# Side-chain recognition between a minibinder and a HAD hydrolase

The target is a HAD hydrolase family protein from the Bacteroidota/Chlorobiota group.

Target sequence: MKKTLTSRLKKIKLLVSDVDGVLTDGGAYYSDNGLHLKKFNIRDGMGMVLLRKAGYKLAIVTTEKTKLVELRAQRIGVDDLAQGIVSKVEAVEELMKKYSLTWEEVAFIGDDINDLPVLKKVGFAACPADGTVINRKAAHYVTEADGGHGCVREVCDLLLSLHYKGAAITELWLRK

Starting binder sequence: MTVDELIKAIKKYLGKDFKEEDVLAFEELTEDTAYIIYGDKLLKYKNGKAKEITDEEYFEEVS

Co-folded model of the target and the binder:
Amino acid sequence: MKKTLTSRLKKIKLLVSDVDGVLTDGGAYYSDNGLHLKKFNIRDGMGMVLLRKAGYKLAIVTTEKTKLVELRAQRIGVDDLAQGIVSKVEAVEELMKKYSLTWEEVAFIGDDINDLPVLKKVGFAACPADGTVINRKAAHYVTEADGGHGCVREVCDLLLSLHYKGAAITELWLRK
Amino acid sequence: MTVDELIKAIKKYLGKDFKEEDVLAFEELTEDTAYIIYGDKLLKYKNGKAKEITDEEYFEEVS
């Protein structure tokens, strides 16, 4: 890991994630009757639980407003959920005010152009491997994993690796 | 497994209480095992069968 990335990661206290294209692959999953489902990745959820247990603040921001995202956030134990938002920058600024954080202390994972303003402000900007060219160029870190395929877990692991190695991760998982 | 296989198993488990619109999201662990958000409940799909599980059971299994 580059020295510059490590320096940025060490300042992070809050991880903010989008939903579609980040926690999901952006795919449409339909039943024969036309019911639309989201497909989440188990490893992303586990990574976020571990990161919460390690003392990080977690937030999800999304332009959509759905019951399923509320239930997912509740089950993982994220600290904040901002749904139906117009401006992701403003949503993150509200979180920064709530927790007395600077932009340098915020990490954001975003895949598409509507994330670009916030990616340019945060201390650690990440983009999934299958995110847009513009977002990948703006990010400090492009994950090896695609959206919905562990890209959030990959960022969680970067942060966790600053503090925990090997068996210490297992002890963190067992902690309530 | 397919979305329709998940729905078939949930429908068999819940019977008359089944509401397709409550099938909100899923996570695939293997080709034969998945977890489903059904309304405010968590269900486990395995080998064509579904049952309700707790959050504690879920985290023990996926850890």

All structures and effects on binding described here are computed, and none has been tested by experiment.

## 1. D4L

Asp4, in the binder's first helix, touches the target's Ser31 and Asp32 and hydrogen-bonds to the Asp32 backbone, despite the neighboring like charge. D4L is predicted to weaken binding relative to the starting design, which remains the baseline. The mutant has no reliably modeled placement on the target. Leucine removes the repulsion, but its side chain cannot hydrogen-bond, which may matter more beside this polar loop.

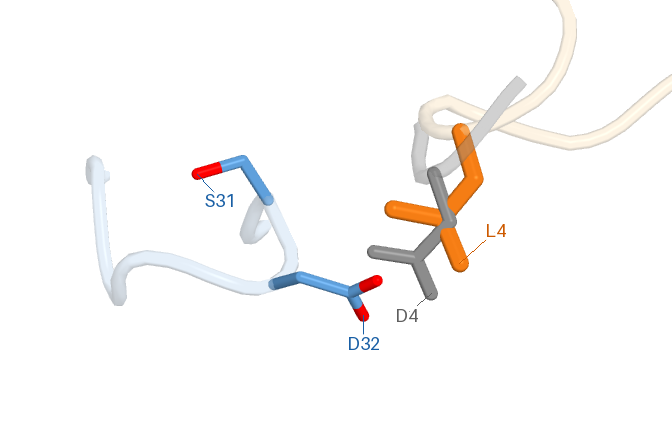
D4L beside target Ser31 and Asp32, with the old side chain gray, the new one orange and target residues blue. Only one of the repeated predictions is pictured each time, with dashes for its possible hydrogen bonds; only those that persist from model to model count as bonds in the text.

## 2. F26D

Phe26, in the binder's first strand, lies against target Tyr29, Leu37 and Lys39, while its backbone hydrogen-bonds to that of target Lys38 and Phe40. With F26D, predicted binding is reduced, and no dependable binding mode emerges. A short, charged side chain probably cannot replace the ring that covers this largely nonpolar patch.

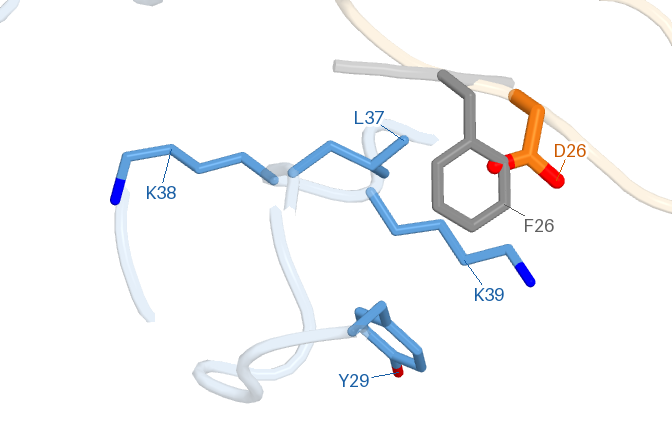
F26D with target Tyr29, Leu37, Lys38 and Lys39.

## 3. L42F

Leu42, in the binder's third strand, rests against target Arg75. The L42F mutant is a poorer predicted binder, and its position on the target is uncertain. Aromatic rings often stack well with arginine, but this site may suit the smaller, more flexible leucine.

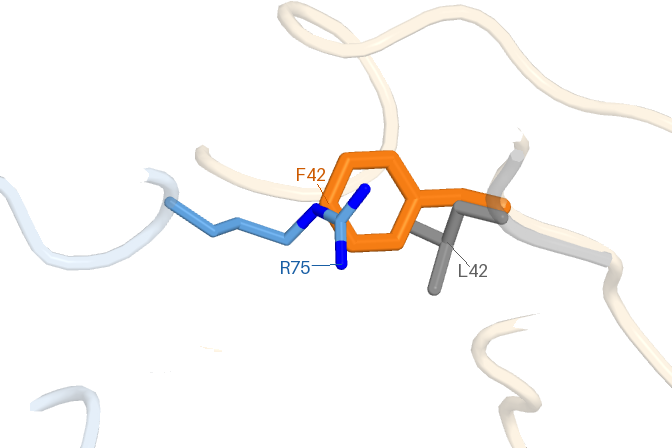
L42F near target Arg75, with the mutant laid onto the earlier design's pose.

## 4. L24I+Y35H

Leu24, in the binder's first strand, makes a backbone hydrogen bond with target Lys38 and touches target Leu68. Tyr35, in the second strand, meets target Ile42. L24I+Y35H is predicted to be deleterious, and the complex cannot be modeled with confidence. Isoleucine branches closer to the backbone and histidine offers less nonpolar surface, so either could loosen the fit.

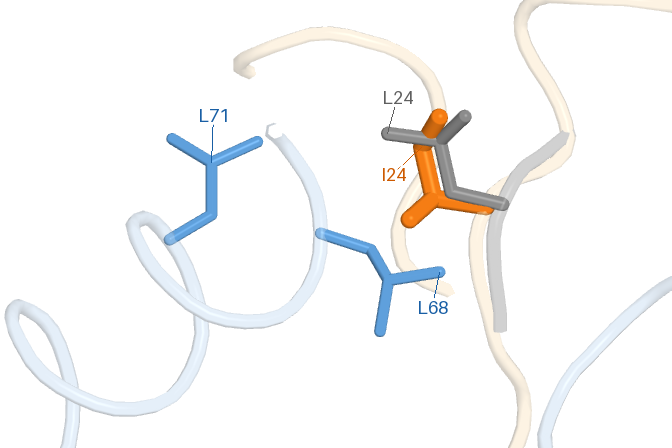
L24I near target Leu68 and Leu71, with the mutant laid onto the earlier design's pose.

## 5. A25Q

Ala25, in the binder's first strand, sits against target Lys38 and Phe40. A25Q is predicted to be damaging and leaves the docking unresolved. A methyl group fits where two surfaces approach closely, whereas the longer, polar glutamine may force the paired strands apart.

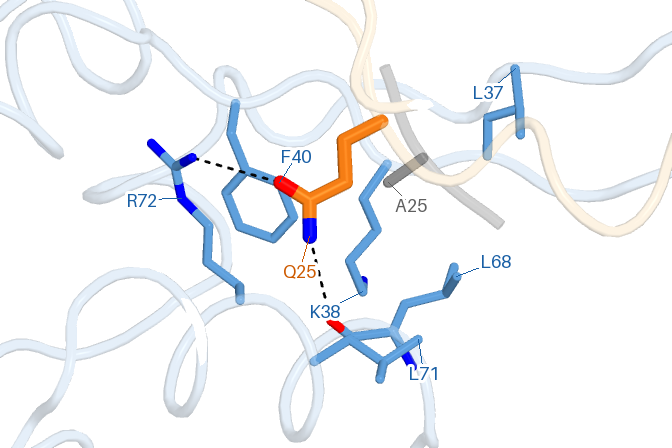
A25Q among target Leu37, Lys38, Phe40, Leu68, Leu71 and Arg72.

## 6. Y58F

Tyr58, in the binder's second helix, only grazes target Ile42 and Arg72. Y58F removes its hydroxyl group and is predicted to weaken binding. The mutant finds no convincing orientation, a result that such marginal contacts do not explain.

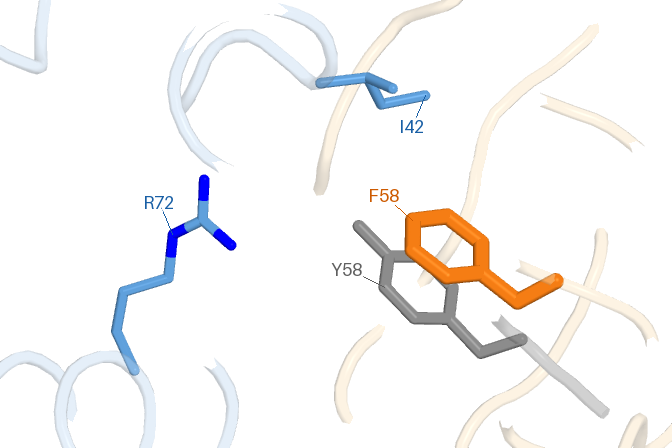
Y58F near target Ile42 and Arg72.

## 7. F59W

Phe59, also in the binder's second helix, contacts target Val49, Arg75 and Trp173. F59W gives a better predicted binder and becomes the baseline.

Tryptophan keeps these partners, reaches target Gly45, Met46 and Ile76, and hydrogen-bonds to the Arg75 backbone. The larger ring probably fills a hollow between the target's helices that phenylalanine leaves partly empty. Its indole NH also supplies a hydrogen-bond donor that phenylalanine's side chain lacks.

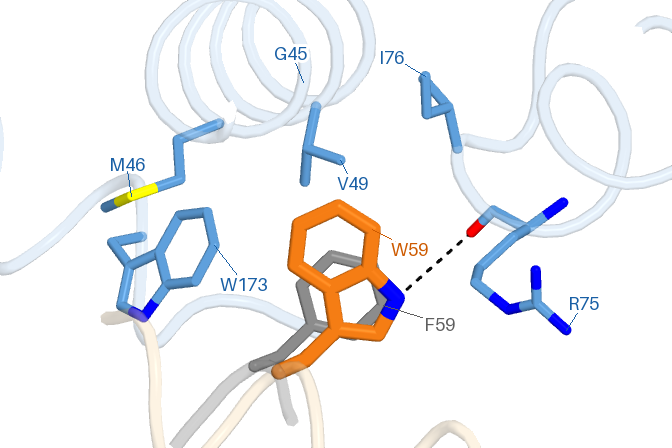
F59W among target Gly45, Met46, Val49, Arg75, Ile76 and Trp173.

## 8. L24E

L24E places an acid where the binder's Leu24 touches target Leu68 and shares a backbone hydrogen bond with target Lys38. Predicted binding is sharply reduced, with no trustworthy model of the complex. Glutamate could still make the backbone bond, so the likelier cost is exchanging a well-shaped hydrocarbon for a charge beside Leu68.

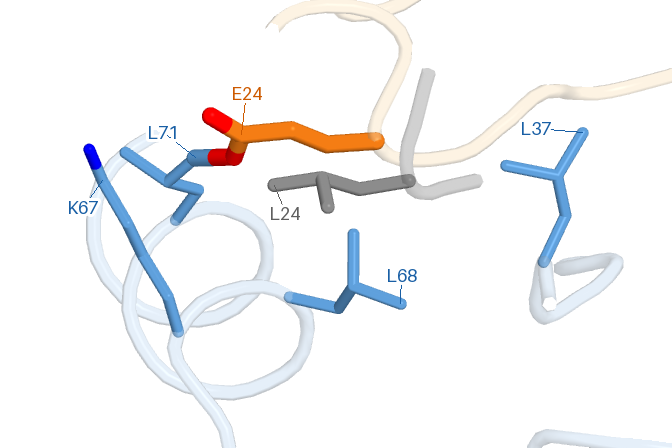
L24E near target Leu37, Lys67, Leu68 and Leu71.

## 9. E20R+S63M

Glu20, in a binder loop, hydrogen-bonds to target Ser31 and Asn33 and touches Asn33 and Leu35. In the baseline, the binder's terminal Ser63 both contacts and hydrogen-bonds to target Trp173. E20R+S63M is predicted to be deleterious.

Arg20 retains only the Leu35 contact, and Met63 touches Trp173 without a hydrogen bond. The binder's Ile7 shifts from target Ser31 to Leu35, and its Asp40 meets target Leu71. The lost hydrogen bonds plausibly outweigh these new contacts, though the cost cannot be divided between the mutations.

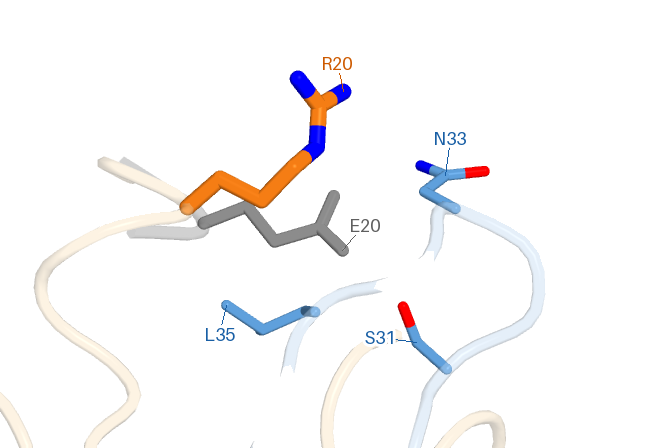
E20R beside target Ser31, Asn33 and Leu35.

## 10. I10T

Ile10, in the binder's first helix, makes no persistent contact with the target. With I10T, predicted binding is improved, and the baseline now carries I10T+F59W.

Thr10 also stays clear of the target. Elsewhere, the binder's Ala25 gains contact with target Leu68, its Ile37 reaches target Phe40 and Leu68, and its Tyr58 leaves target Arg75. The smaller residue may let the binder's strands settle differently, but any such effect is indirect.

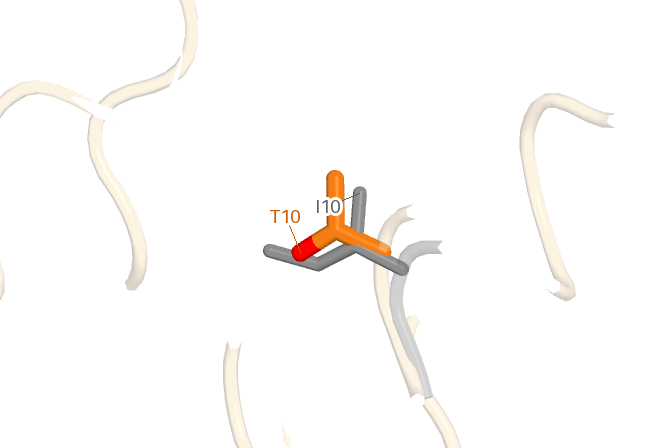
I10T, with no target residue close enough to be drawn.

## 11. L43V

Leu43, in the binder's third strand, likewise has no lasting target contact. L43V is predicted to be neutral, and the baseline is kept. Valine stays out of the interface, while the binder's Glu20 picks up a contact with target Leu35. The fold apparently accommodates a smaller hydrophobic residue here.

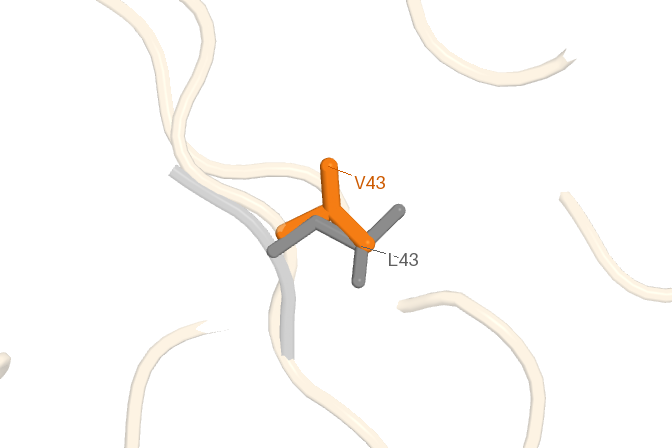
L43V, with no target residue near enough to appear.

## 12. V3K

Val3, in the binder's first helix, nestles against target Tyr29, Tyr30, Ser31 and Leu37. V3K yields a much poorer predicted binder, for which no reliable bound arrangement is found. This niche appears to need a compact nonpolar group, and lysine brings both extra length and a charge that is costly to bury.

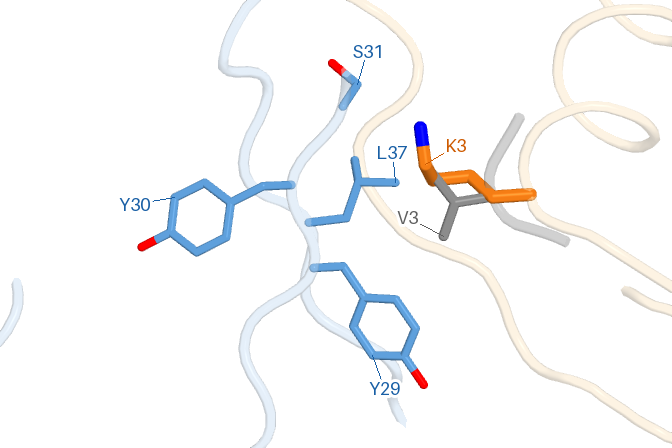
V3K with target Tyr29, Tyr30, Ser31 and Leu37.

## 13. F26L+S63N

In the baseline, the binder's Phe26 pairs its backbone with the target strand and contacts target Tyr29, Leu37, Lys38 and Lys39. Its Ser63 touches and hydrogen-bonds to target Trp173. F26L+S63N is predicted to be highly damaging, and the binding mode becomes uncertain. Leucine lacks the flat face of a ring, a plausible cause, although asparagine at the terminus may contribute.

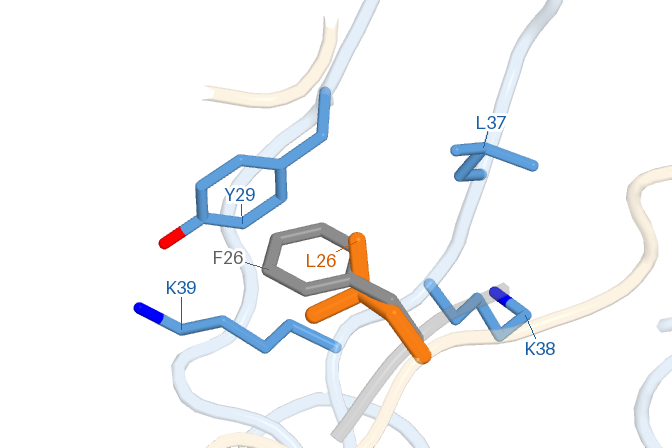
F26L beside target Tyr29, Leu37, Lys38 and Lys39.

## 14. Y35R

The binder's Tyr35 leans on target Ile42 from the second strand. Y35R is predicted to weaken binding greatly. Arg35 hardly reaches Ile42, and the binder's Tyr58 now contacts that residue and hydrogen-bonds to target Arg72. These gains do not seem to compensate, which suggests that Ile42 is better covered by tyrosine's broad ring than by a charged chain.

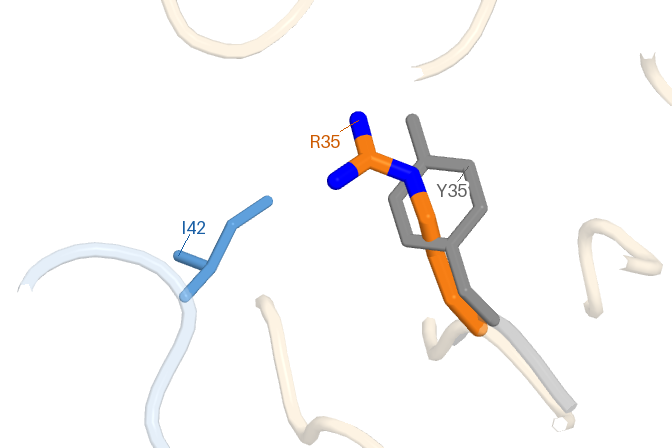
Y35R next to target Ile42.

## 15. F26Y+I37A

The binder's Phe26 lies along target Tyr29 and Leu37 through Lys39, while Ile37, in the second strand, contacts target Phe40 and Leu68. F26Y+I37A is a poorer predicted binder.

Tyr26 preserves the backbone hydrogen bonds and every side-chain partner except Lys38, but Ala37 loses steady contact altogether. The binder's Ala25 also leaves target Leu68, while its Tyr58 regains target Arg75. Thinner coverage of Leu68 is a reasonable explanation, though the added hydroxyl at position 26 cannot be excluded.

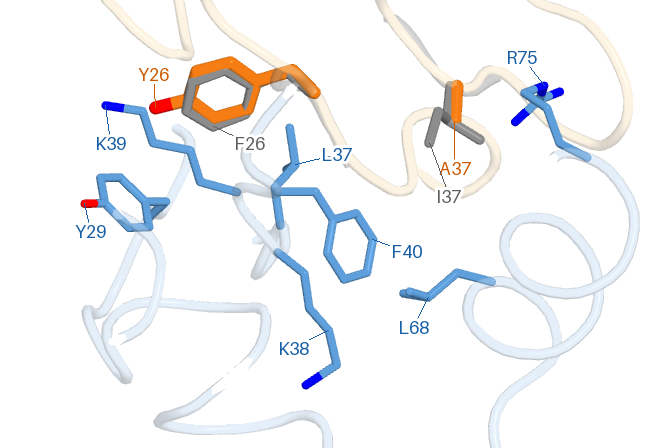
F26Y+I37A with target Tyr29, Leu37, Lys38, Lys39, Phe40, Leu68 and Arg75.

## 16. F26M

F26M by itself replaces the binder ring that covers target Tyr29, Leu37, Lys38 and Lys39 with a flexible, nonpolar chain. The mutation is predicted to be strongly deleterious, and the mutant cannot be placed with confidence. Hydrophobicity alone seems insufficient: among the replacements at this position, only aromatic tyrosine appears in a well-defined complex.

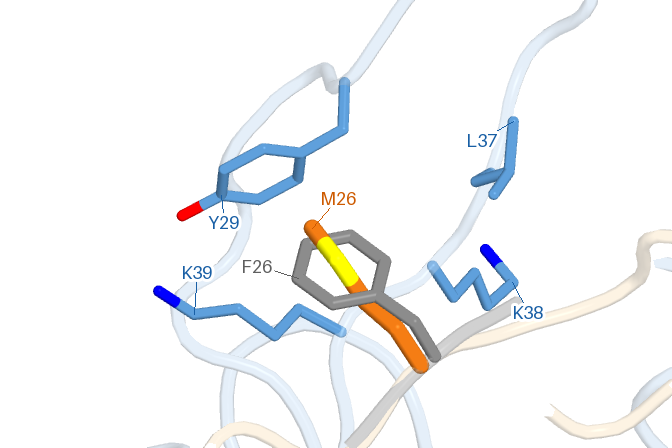
F26M against target Tyr29, Leu37, Lys38 and Lys39.

## 17. E28F

Glu28, in the binder's first strand, lies against target Lys39 and forms a salt bridge with it. Predicted binding is greatly reduced by E28F, and no credible docking results. Phenylalanine could touch the lysine's hydrocarbon stem but cannot balance its charge, so the ion pair is probably what matters.

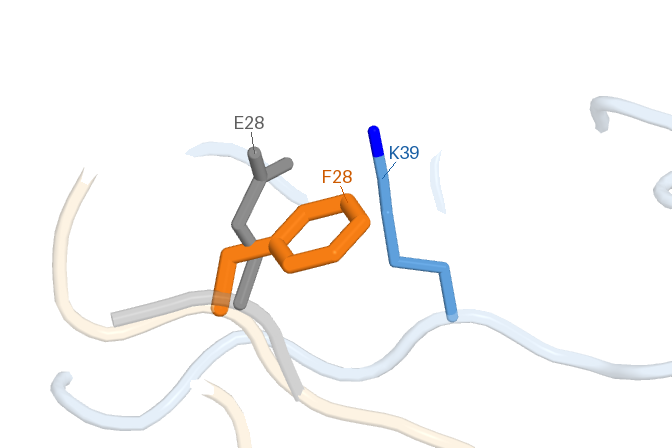
E28F beside target Lys39.

## 18. L42F

L42F is now made in the I10T+F59W baseline, where the binder's Leu42 still rests against target Arg75. Here it is predicted to be severely damaging.

Phe42 keeps the Arg75 contact, but the binder's Asp55 no longer nestles against that arginine and its Ile37 loses target Leu68. A new contact between binder Glu20 and target Leu35 appears to offer little in return. The ring may crowd its neighbors, consistent with its effect in the starting design.

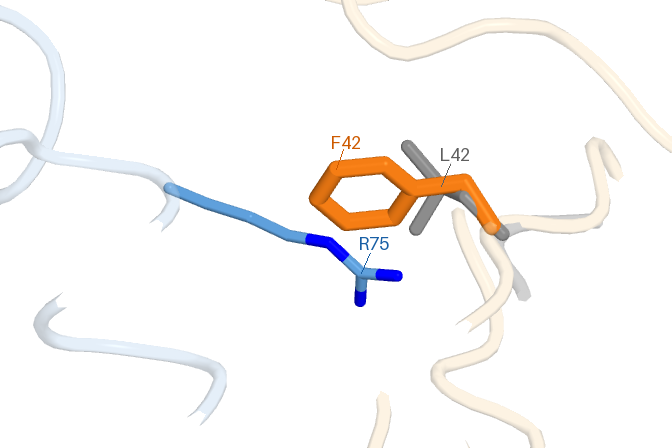
L42F next to target Arg75.

## 19. I37T+V62I

The binder's Ile37 contacts target Phe40 and Leu68, and Val62, in its second helix, contacts target Ile42 and Met46. I37T+V62I is predicted to strengthen binding and becomes the baseline.

Thr37 gives up Phe40 but, unlike alanine, keeps Leu68. Ile62 retains both of valine's partners, and the binder's Tyr58 returns to target Arg75. Isoleucine's extra carbon may fill the nonpolar site more fully while threonine preserves a branched shape, but neither mutation is tested alone.

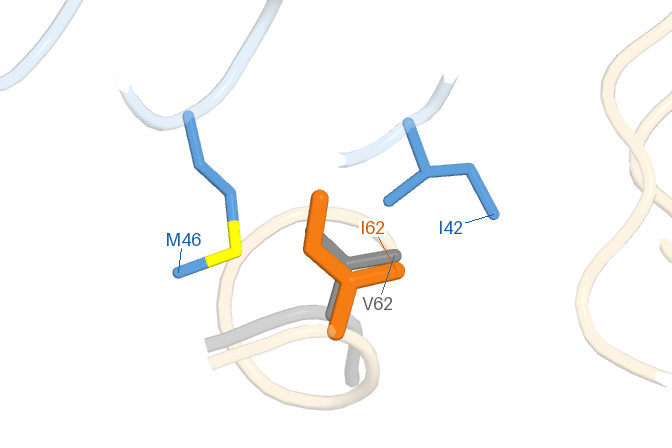
V62I beside target Ile42 and Met46.

## The resulting design

The best design carries I10T+I37T+F59W+V62I and is a far better predicted binder than the starting sequence, with a confidently modeled interface.

Final binder sequence: MTVDELIKATKKYLGKDFKEEDVLAFEELTEDTAYITYGDKLLKYKNGKAKEITDEEYWEEIS

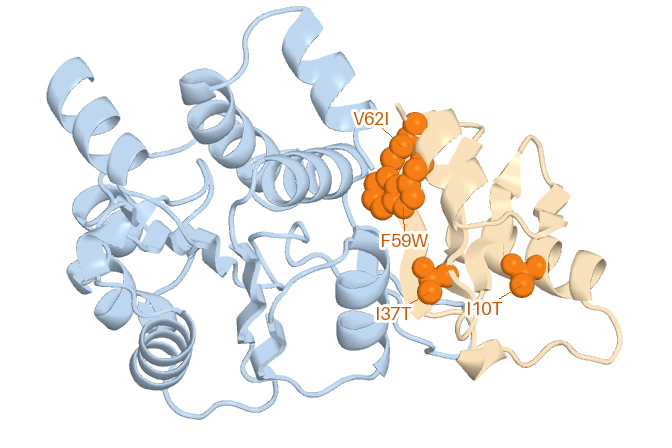
The final complex, with the target pale blue, the binder pale orange and side chains that differ from the start shown as orange spheres.

## What the target asks of a binder

The predictions favor a binder strand that pairs with the backbone of target Lys38 and Phe40. Along it, they prefer leucine at binder position 24, a small residue at 25, phenylalanine at 26 and an acid at 28 facing target Lys39. The binder's Glu27, never varied, adds a salt bridge to target Arg72.

Against the target's helices, the models favor tryptophan at binder position 59, probably for its bulk, since its hydrogen bond to the Arg75 backbone is not seen in the final complex. They also favor leucine at 42, tyrosine at 35 and 58, and the combination of Thr37 and Ile62. Threonine at 10 appears to help from outside the interface.

At the target loop around Ser31, the preference is for a compact nonpolar residue at binder position 3 and hydrogen-bonding groups at 4 and, less certainly, 20. The predictions argue against charges at 3, 24, 26 and 35, enlargement at 25 and 42, and nonaromatic replacements at 26.